Q: The target is the DUF4348 domain-containing protein from Flavobacterium, and the binder is a nanobody. Residues are counted straight along each chain.
Target sequence: MKKYFLMFFVLIASLSSASYAQNTKTTVEDFNIFFDKFNSDSKFQVSRVIFPLKYQVNNEDFELTDYTMSKDKYKVLTLNRKSDEKYLKRTLSIKKHKATLQQRGLDNGIYVDYIFELKDNKWFLKTWIDQST
Starting binder sequence: QVQLQESGGGLVQAGGSLRLSCTTSGLTISRVVLSWFRQAPGEEREFVGAILRPGGGTDYADSVKGRFTISRDNAKNTFYLQMNSLKTEDTAVYYCAASRLPSFRYVSDLDYWGQGTQVTVSS

The predicted pose of the binder on its target:
């Protein structure tokens, strides 16, 4: 009786620890809520960029070239303007730890992927890949 | 040390044509998007049109589409705005502006600005 009762308390404590870990995962920031604030609050956006910001742009031979940007050189982005959809198509793919926003020009050479990473239950802009012409 | 300078503004009658120039220094013009904006008295700067990096094409505001054409001369480090069929509503200060990013339709998208050139369209 006492031995089974002790094992039962250990099992309950283990389940409580698992429940705590599960509750921590349920506090994962929702990407759409993050993305709305990212695009509307410039201080929030800057706080959610990984600096130094690494990004890639095509060179004149259409080879991706690596660049970095310090925080003081960063220019605030707006990636959800509905009026831009007259000239480009946006496709958003949200996965467990990564989100990708593709921008593709309608009758123009825009071709950019913006890549977001989930880190410590919060979304960050990690990089972008600019293959525009 | 980036500089943009507009020129070619002036007085023109409605229905006429005018060509603006944007001369650049300190930029590799094949690596930027160049936009034209305009500002009438008491109004905000409004988008007129843009030329993307080579092969990327152009984009125009609905109010000027079919009348205005943007082009680039790499050898002269110069962009042009050809304005045809001008209307009195086209009267404004015209600005050129450039971005190293493929963002170009809003004032906040542009990194570098010219001083502006006045265009006046008389009836």
């Amino acid at each position: 009786m006492k031995k089974y009762f002790l094992m039962f308390f250990v099992l309950i404590a283990s389940l409580s620890s698992a429940s705590y870990a599960q509750n921590t995962k349920t506090t994962v920031e929702d990407f759409n809520i993050f993305f709305d604030k990212f695009n509307s609050d410039s201080k929030f956006q800057v706080s959610r960029v990984i600096f130094p910001l690494k990004y890639q742009v095509n060179n004149e031979d259409f080879e991706l070239t690596d660049y970095t940007m310090s925080k003081d050189k960063y220019k605030v982005l707006t990636l959800n303007r509905k009026s831009d959809e007259k000239y480009l198509k946006r496709t958003l793919s949200i996965k467990k730890h990564k989100a990708t926003l593709q921008q593709r020009g309608l009758d123009n050479g825009i071709y950019v992927d913006y890549i977001f990473e989930l880190k410590d239950n919060k979304w960050f802009l990690k990089t972008w890949i600019d293959q525009s012409t | 040390q980036v500089q943009l300078q507009e020129s070619g503004g002036g007085l023109v009658q409605a229905g006429g044509s005018l060509r603006l120039s944007c001369t650049t220094s300190g930029l590799t013009i094949s690596r930027v998007v160049l936009s034209w904006f305009r500002q009438a008295p008491g109004e905000e700067r409004e988008f007129v049109g843009a030329i993307l990096r080579p092969g990327g094409g152009t984009d125009y505001a609905d109010s000027v589409k079919g009348r205005f054409t943007i082009s680039r001369d790499n050898a002269k480090n110069t962009f042009y705005l050809q304005m045809n069929s001008l209307k009195t509503e086209d009267t404004a200060v015209y600005y050129c502006a450039a971005s190293r990013l493929p963002s170009f339709r809003y004032v906040s998208d542009l990194d570098y600005w010219g001083q502006g050139t006045q265009v006046t369209v008389s009836s």
Structures and outcomes alike are computed: each verdict rests on how a structure prediction model rates the interface, not on a laboratory assay. Take the first mutant, R53S with Y106H. In the starting design, CDR2's R53 forms a salt bridge with the target's D130 and packs on T133, while CDR3's Y106 packs on the target's R81 and hydrogen-bonds to S83. What happens to affinity for the target when both swaps are introduced?

A: Affinity is predicted to rise, plainly, so both swaps join the baseline. S53 only grazes the target's S132, and the D130 salt bridge is gone. H106 hydrogen-bonds to the target's R81, S83 and D84 and still packs on R81. The binder also shifts its pose. The richer polar contacts of H106 may outweigh the lost charge pair, but the swaps came together.

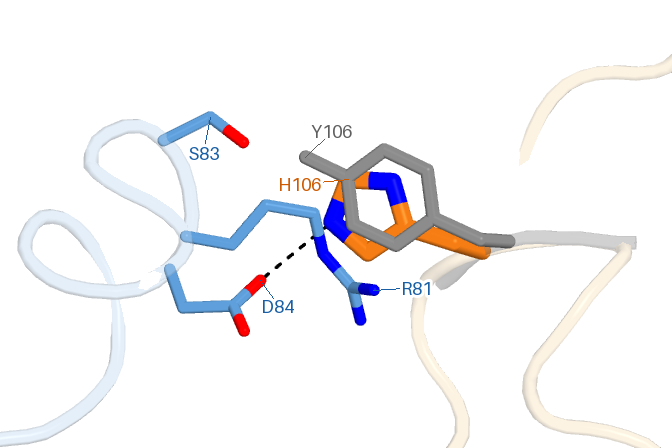
Y106H in close-up, with the old side chain gray, the new one orange and the target's R81, S83 and D84 blue. Throughout, dashed lines are the polar contacts of just the one model drawn; the text counts only contacts that most of the models share.

Q: Next, S30D with D109N. CDR1's S30 lightly touches the target's E60, and CDR3's D109 forms a salt bridge with R81. Predict the outcome on complex formation.

A: Complex formation is predicted to be strongly disfavoured, and the baseline stays put. The model finds no dependable placement for this mutant, so there are no new contacts to read. Charge is the likely trouble: D30 would set a negative group near the target's E60, and N109 can no longer pair its charge with R81. Which swap matters more is unknown.

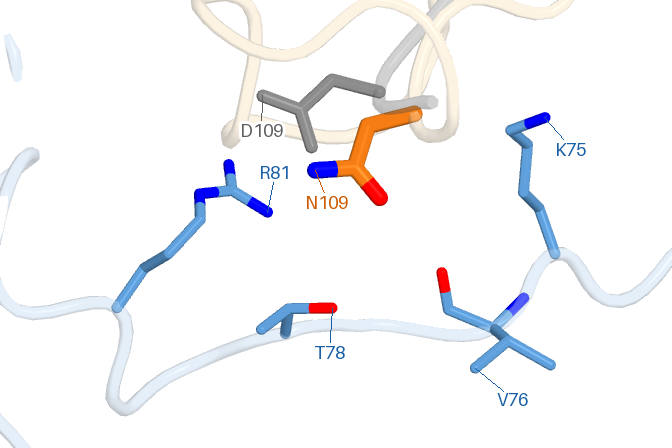
D109N laid onto the earlier design's pose, near the target's K75, V76, T78 and R81.

Q: Now S30G with H106Y. S30 still sits lightly against the target's E60, and H106 hydrogen-bonds to R81, S83 and D84. Does this pair improve binding to the target?

A: No, it is predicted to make binding much worse, and neither swap is kept. Again no trustworthy pose emerges. G30 has no polar side chain to offer E60, and Y106 gives up the histidine's polar contacts. Either loss could contribute, though neither obviously accounts for so large a drop.

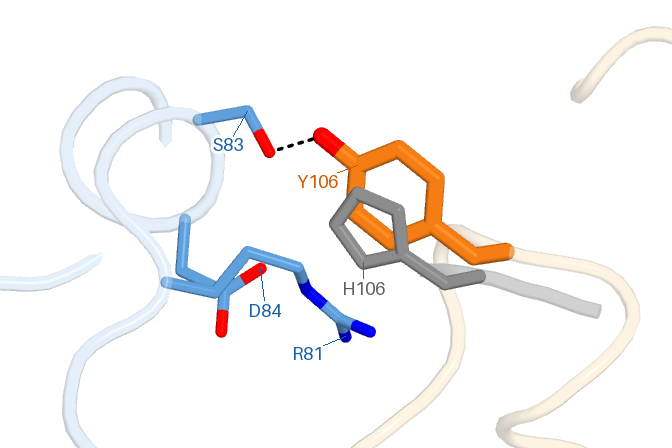
H106Y in close-up, beside the target's R81, S83 and D84.

Q: A single swap in CDR2: G57S. G57 pairs backbone to backbone with the target's T133. Does the swap render the binder less effective at binding the target?

A: No, plainly more effective, as modelled, and S57 enters the baseline. The backbone pairing with T133 survives, and the new side chain adds hydrogen bonds to the backbone of the target's G109 and T133. A small polar group probably suits this spot because it adds contacts without disturbing the old one.

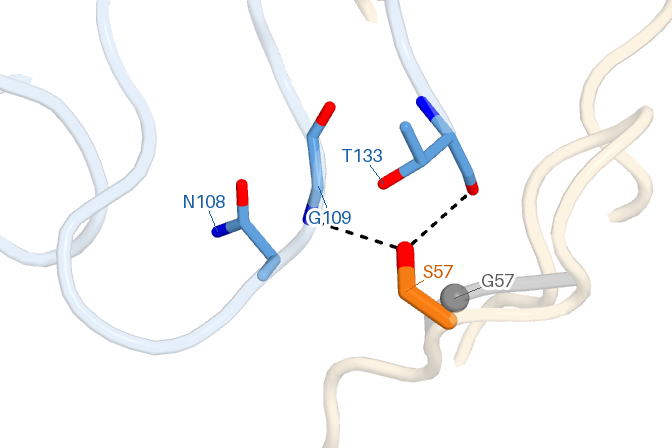
G57S in close-up, with the target's N108, G109 and T133.

Q: Two CDR3 swaps follow, R105P and L110G. R105 packs on the target's Y87, and L110's side chain has only a slight contact with K75. How would you describe their impact on binding?

A: Strongly negative, most likely, by the prediction; the baseline is unchanged. The mutant has no reliable pose. P105 is smaller and uncharged, so it probably cannot replace arginine's cover over Y87, but the part played by L110G cannot be separated out.

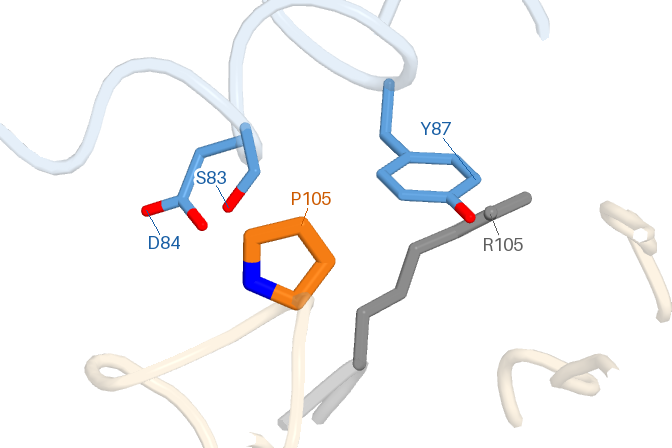
R105P in close-up, facing the target's S83, D84 and Y87.

Q: Consider S53D with S57D, both in CDR2. S53 grazes the target's S132 and T133, while S57 hydrogen-bonds to the backbone of G109 and T133. Estimate whether the pair improves, impairs or maintains binding.

A: It likely impairs predicted binding, and severely, so both serines remain. No pose can be trusted here either. One plausible reason is repulsion: D53 would bring a negative charge towards the target's D130, the residue that R53 once paired with. The share due to S57D is unknown.

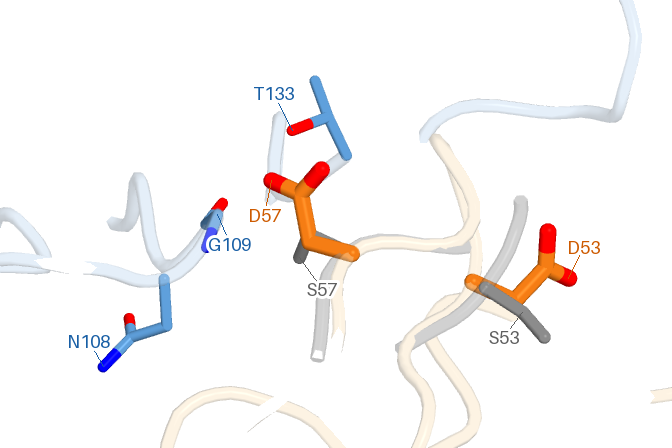
S53D and S57D laid onto the earlier design's pose, with the target's N108, G109 and T133.

Q: Back to CDR3, with P102A and F104Y. P102 packs on the target's I110, V112 and D130, and F104 packs on Y87 and I110. What happens to affinity?

A: Affinity is predicted to rise, plainly, and both swaps are carried forward. Yet the contacts look thinner: A102 only brushes the target's I110, V112, D130 and S132, and Y104 keeps I110 but loses Y87. The contacts do not explain the gain, nor show which swap brings it.

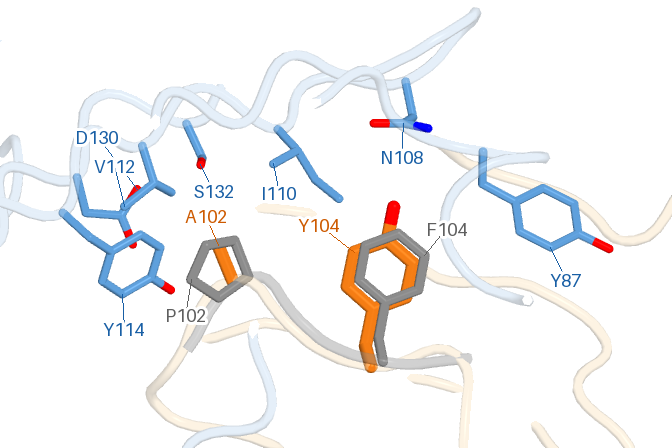
P102A and F104Y in close-up, around the target's Y87, I110, V112 and D130.

Q: P54N stands alone. CDR2's P54 packs on the target's N58, N59 and F62. Predict the outcome on complex formation.

A: Complex formation is predicted to be disfavoured, clearly though not drastically, so P54 stays. N54 gains hydrogen bonds to the backbone of the target's N58 and N59 and still packs on N58 and F62. Elsewhere, the binder's R31 loses its hydrogen bond to Y67. Polar asparagine is probably a poorer partner for greasy F62, and the added hydrogen bonds don't make up the difference.

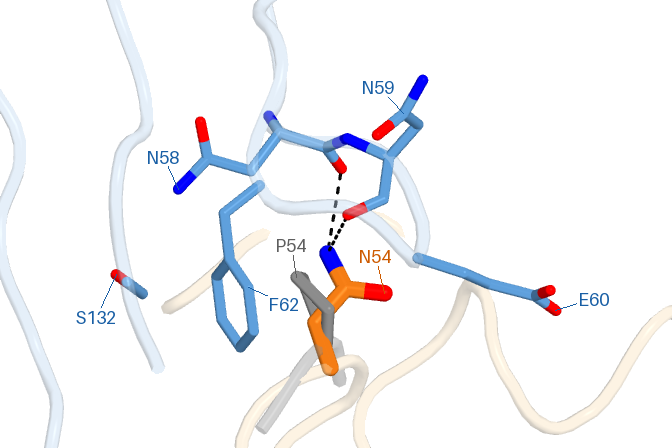
P54N in close-up, near the target's N58, N59, E60 and F62.

Q: D59L comes with H106N. CDR2's D59 packs on the target's N108; H106 hydrogen-bonds to R81, S83 and D84. Does this mutant improve binding?

A: No, binding is predicted to become far worse, and the baseline holds. The pose is too uncertain to give new contacts. L59 would place a greasy side chain against polar N108, a likely mismatch, but H106N may be just as much to blame.

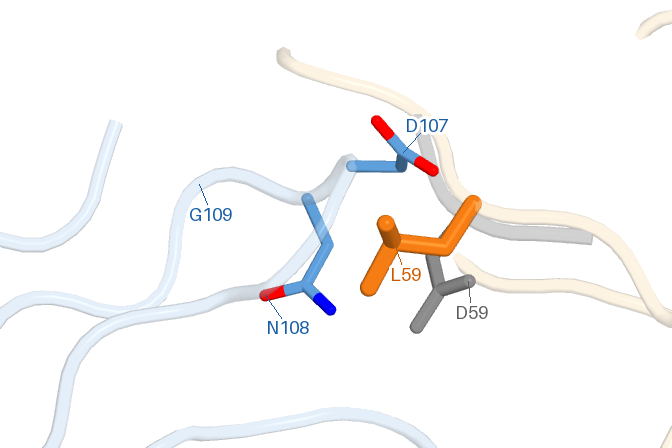
D59L laid onto the earlier design's pose, with the target's D107, N108 and G109.

Q: P54E joins D111Y. P54 packs on the target's N58, N59 and F62, and CDR3's D111 forms a salt bridge with K75. Does the pair render the binder less effective?

A: Yes, much less effective in the model's estimate; both swaps are dropped. No pose is dependable. Y111 carries no negative charge to pair with the target's K75, which probably hurts, though P54E could also be costly.

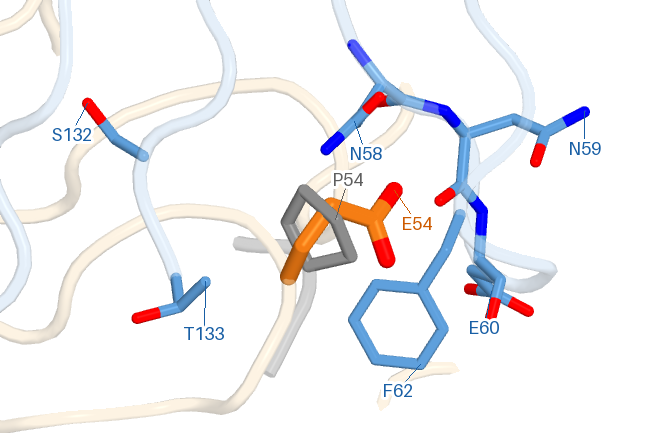
P54E in close-up, with the target's N58, N59, E60 and F62.

Q: What about P54M with D59Q? The old residues are the same P54, against N58, N59 and F62, and D59, against N108. How would you describe the impact?

A: Strongly negative, most likely, going by the prediction, and the baseline keeps P54 and D59. M54 is greasy like proline, and Q59 is polar like aspartate but uncharged, so neither swap looks drastic. With no settled pose, the contacts leave the size of the drop unexplained.

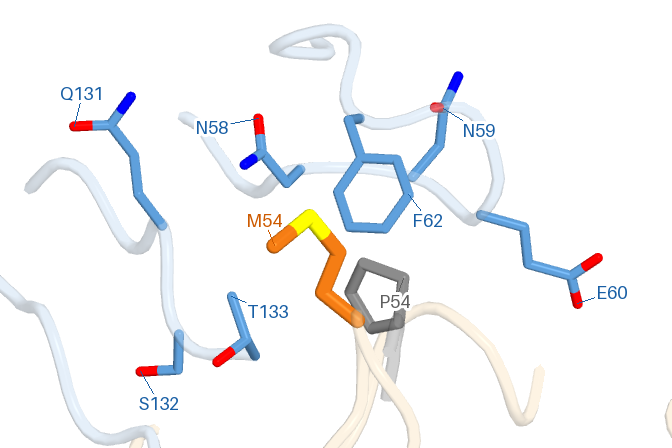
P54M in close-up, beside the target's N58, N59, F62 and T133.

Q: In CDR3, try L101K with D111N. L101 packs on the target's K75 and W128, and D111 forms its salt bridge with K75. Does the mutant improve, impair or maintain binding?

A: It likely impairs predicted binding, by a wide margin, so neither swap is kept. The model offers no firm pose. Charge gives a simple reading: K101 would add a positive group near the target's K75, while N111 removes the negative one that balances it. The two effects cannot be told apart.

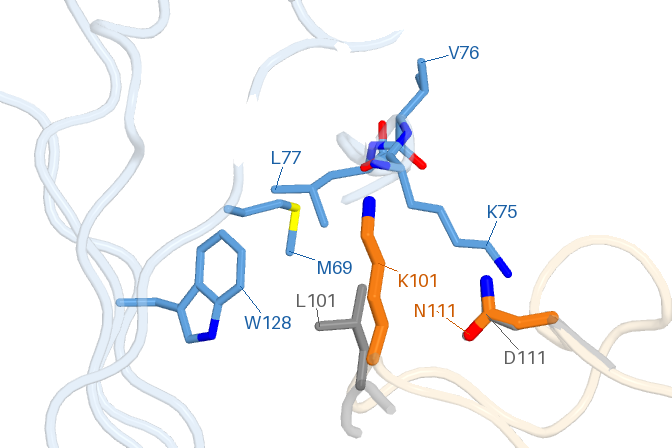
L101K and D111N laid onto the earlier design's pose, near the target's K75, L77 and W128.

Q: V33I is paired with S53R. CDR1's V33 makes no steady contact with the target, and S53 barely reaches S132. What happens to affinity?

A: Affinity is predicted to rise, plainly, and both swaps enter the baseline, which returns position 53 to its original arginine. R53 packs on the target's V57 and forms a salt bridge with D130, while I33 lightly touches I110. R31 loses its hydrogen bond to Y67. The regained charge pair is a likely contributor, but V33I may help too.

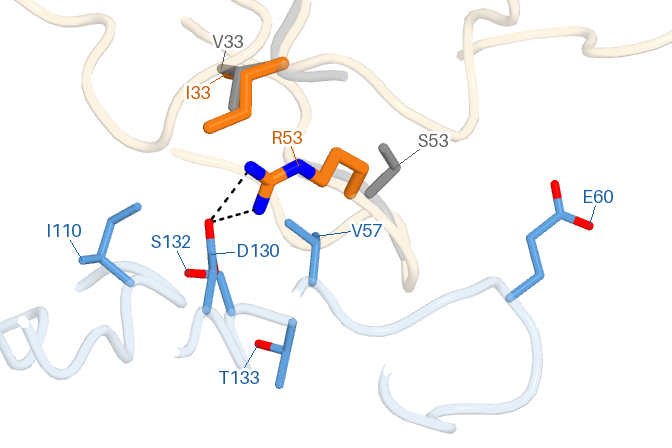
V33I and S53R in close-up, with the target's V57, I110, D130 and T133.

Q: Now P54A with H106Y. P54 packs on the target's N58, N59, F62 and T133; H106 hydrogen-bonds to R81 and D84 and packs on R81. Predict the outcome on complex formation.

A: Complex formation is predicted to be clearly disfavoured, and the baseline stands. A54 keeps only N58 and F62. Y106 packs on the target's R81 and S83 and hydrogen-bonds to S83, but loses D84. New contacts arise elsewhere, including N74 with E60. The smaller A54 probably covers the target less well, though H106Y may share the blame.

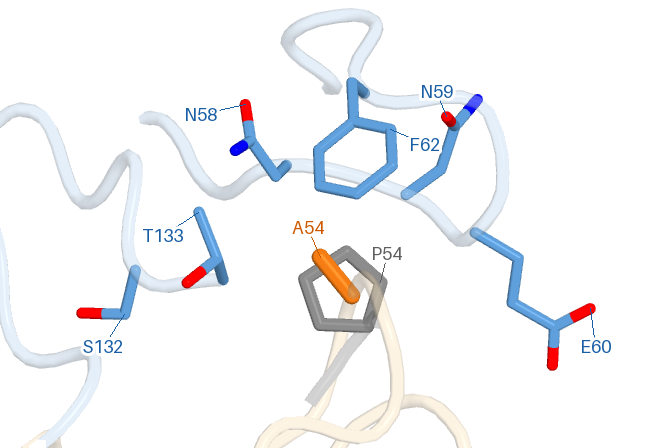
P54A in close-up, around the target's N58, N59, F62 and T133.

Q: Take I33K with R53S. I33 brushes the target's I110, and R53 packs on V57 and pairs with D130. Does this improve binding?

A: No, it is predicted to make binding worse, plainly, so I33 and R53 remain. K33 forms its own salt bridge with the target's D130, but S53 merely grazes S132 and T133. H106 also loses its hydrogen bond to R81. Moving the positive charge to position 33 probably fails to replace R53's longer reach, which also covered V57.

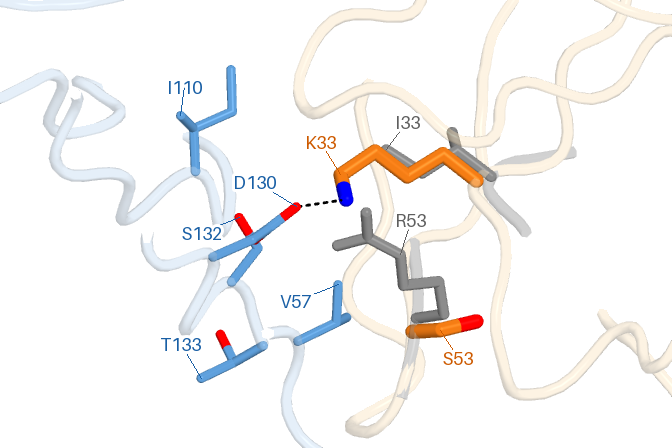
I33K and R53S in close-up, with the target's V57, I110, D130 and S132.

Q: A102G and R105Y both fall in CDR3. A102 lightly touches the target's I110, V112, Y114 and D130, while R105 packs on Y87 and hydrogen-bonds to it. Does the pair render the binder less effective?

A: Yes, far less effective, as predicted, and the baseline is kept. G102 touches only I110 and D130, and Y105 still packs on Y87 but without the hydrogen bond. Further off, G55 and G56 lose their backbone pairing with the target's T133. Those lost hydrogen bonds are a likely part of the drop, whichever swap causes them.

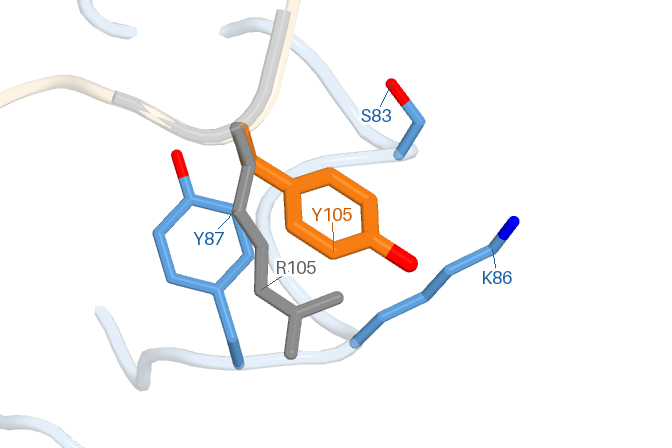
R105Y in close-up, facing the target's S83, K86 and Y87.

Q: Y104Q is a lone swap. Y104 packs on the target's I110. How would you describe its impact on binding?

A: Negative, most likely, and clearly so in the prediction; Y104 stays. Q104 still packs on I110, but H106 loses its hydrogen bond to R81 and D111 no longer packs on K75. Glutamine is polar and lacks an aromatic ring, so it probably suits greasy I110 less well.

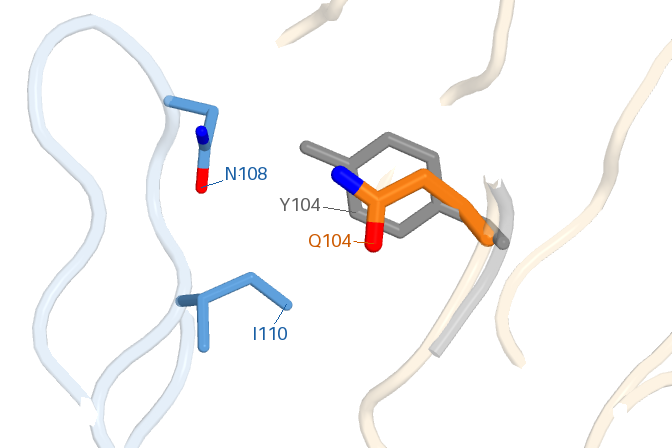
Y104Q in close-up, with the target's N108 and I110.

Q: Which design comes out on top?

A: The V33I and S53R mutant, which also carries G57S, P102A, F104Y and Y106H. It is predicted to be far better than the start.
Final binder sequence: QVQLQESGGGLVQAGGSLRLSCTTSGLTISRVILSWFRQAPGEEREFVGAILRPGGSTDYADSVKGRFTISRDNAKNTFYLQMNSLKTEDTAVYYCAASRLASYRHVSDLDYWGQGTQVTVSS

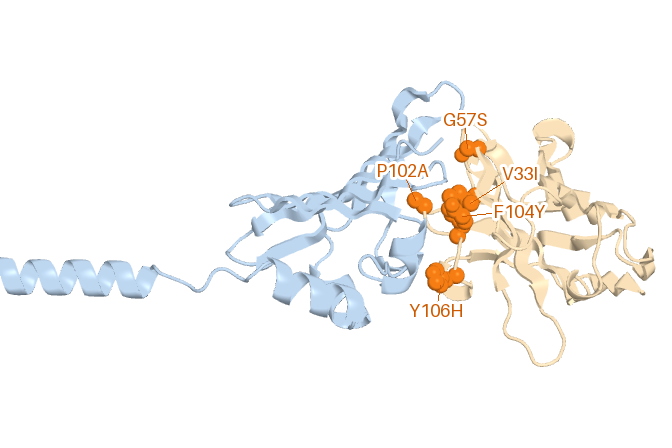
The whole final complex, with the target pale blue, the binder pale orange and the side chains that differ from the start shown as orange spheres.

Q: So what does this target want from a binder?

A: The predictions favor three things most directly, because single swaps test them: a small polar serine at 57, by the target's G109 and T133; proline at 54, against N58, N59 and F62; and tyrosine rather than glutamine at 104, on I110.

The rest is less certain, since swaps came in pairs. Position 53 seems to want arginine for the target's D130 and V57, although one mutant that lost it still improved. Histidine looks better than tyrosine at 106, near R81 and D84. Acids at 109 and 111 suit the target's basic R81 and K75, and D59 seems worth keeping by N108. L101 fits K75 and W128, and R105 fits Y87.

What to avoid, then, is acid at 53 near D130, added positive charge at 101 near K75, and the loss of the acids facing R81 and K75. A new hydrogen bond or salt bridge is no guarantee either: N54 and K33 each gained some, in mutants predicted to bind worse.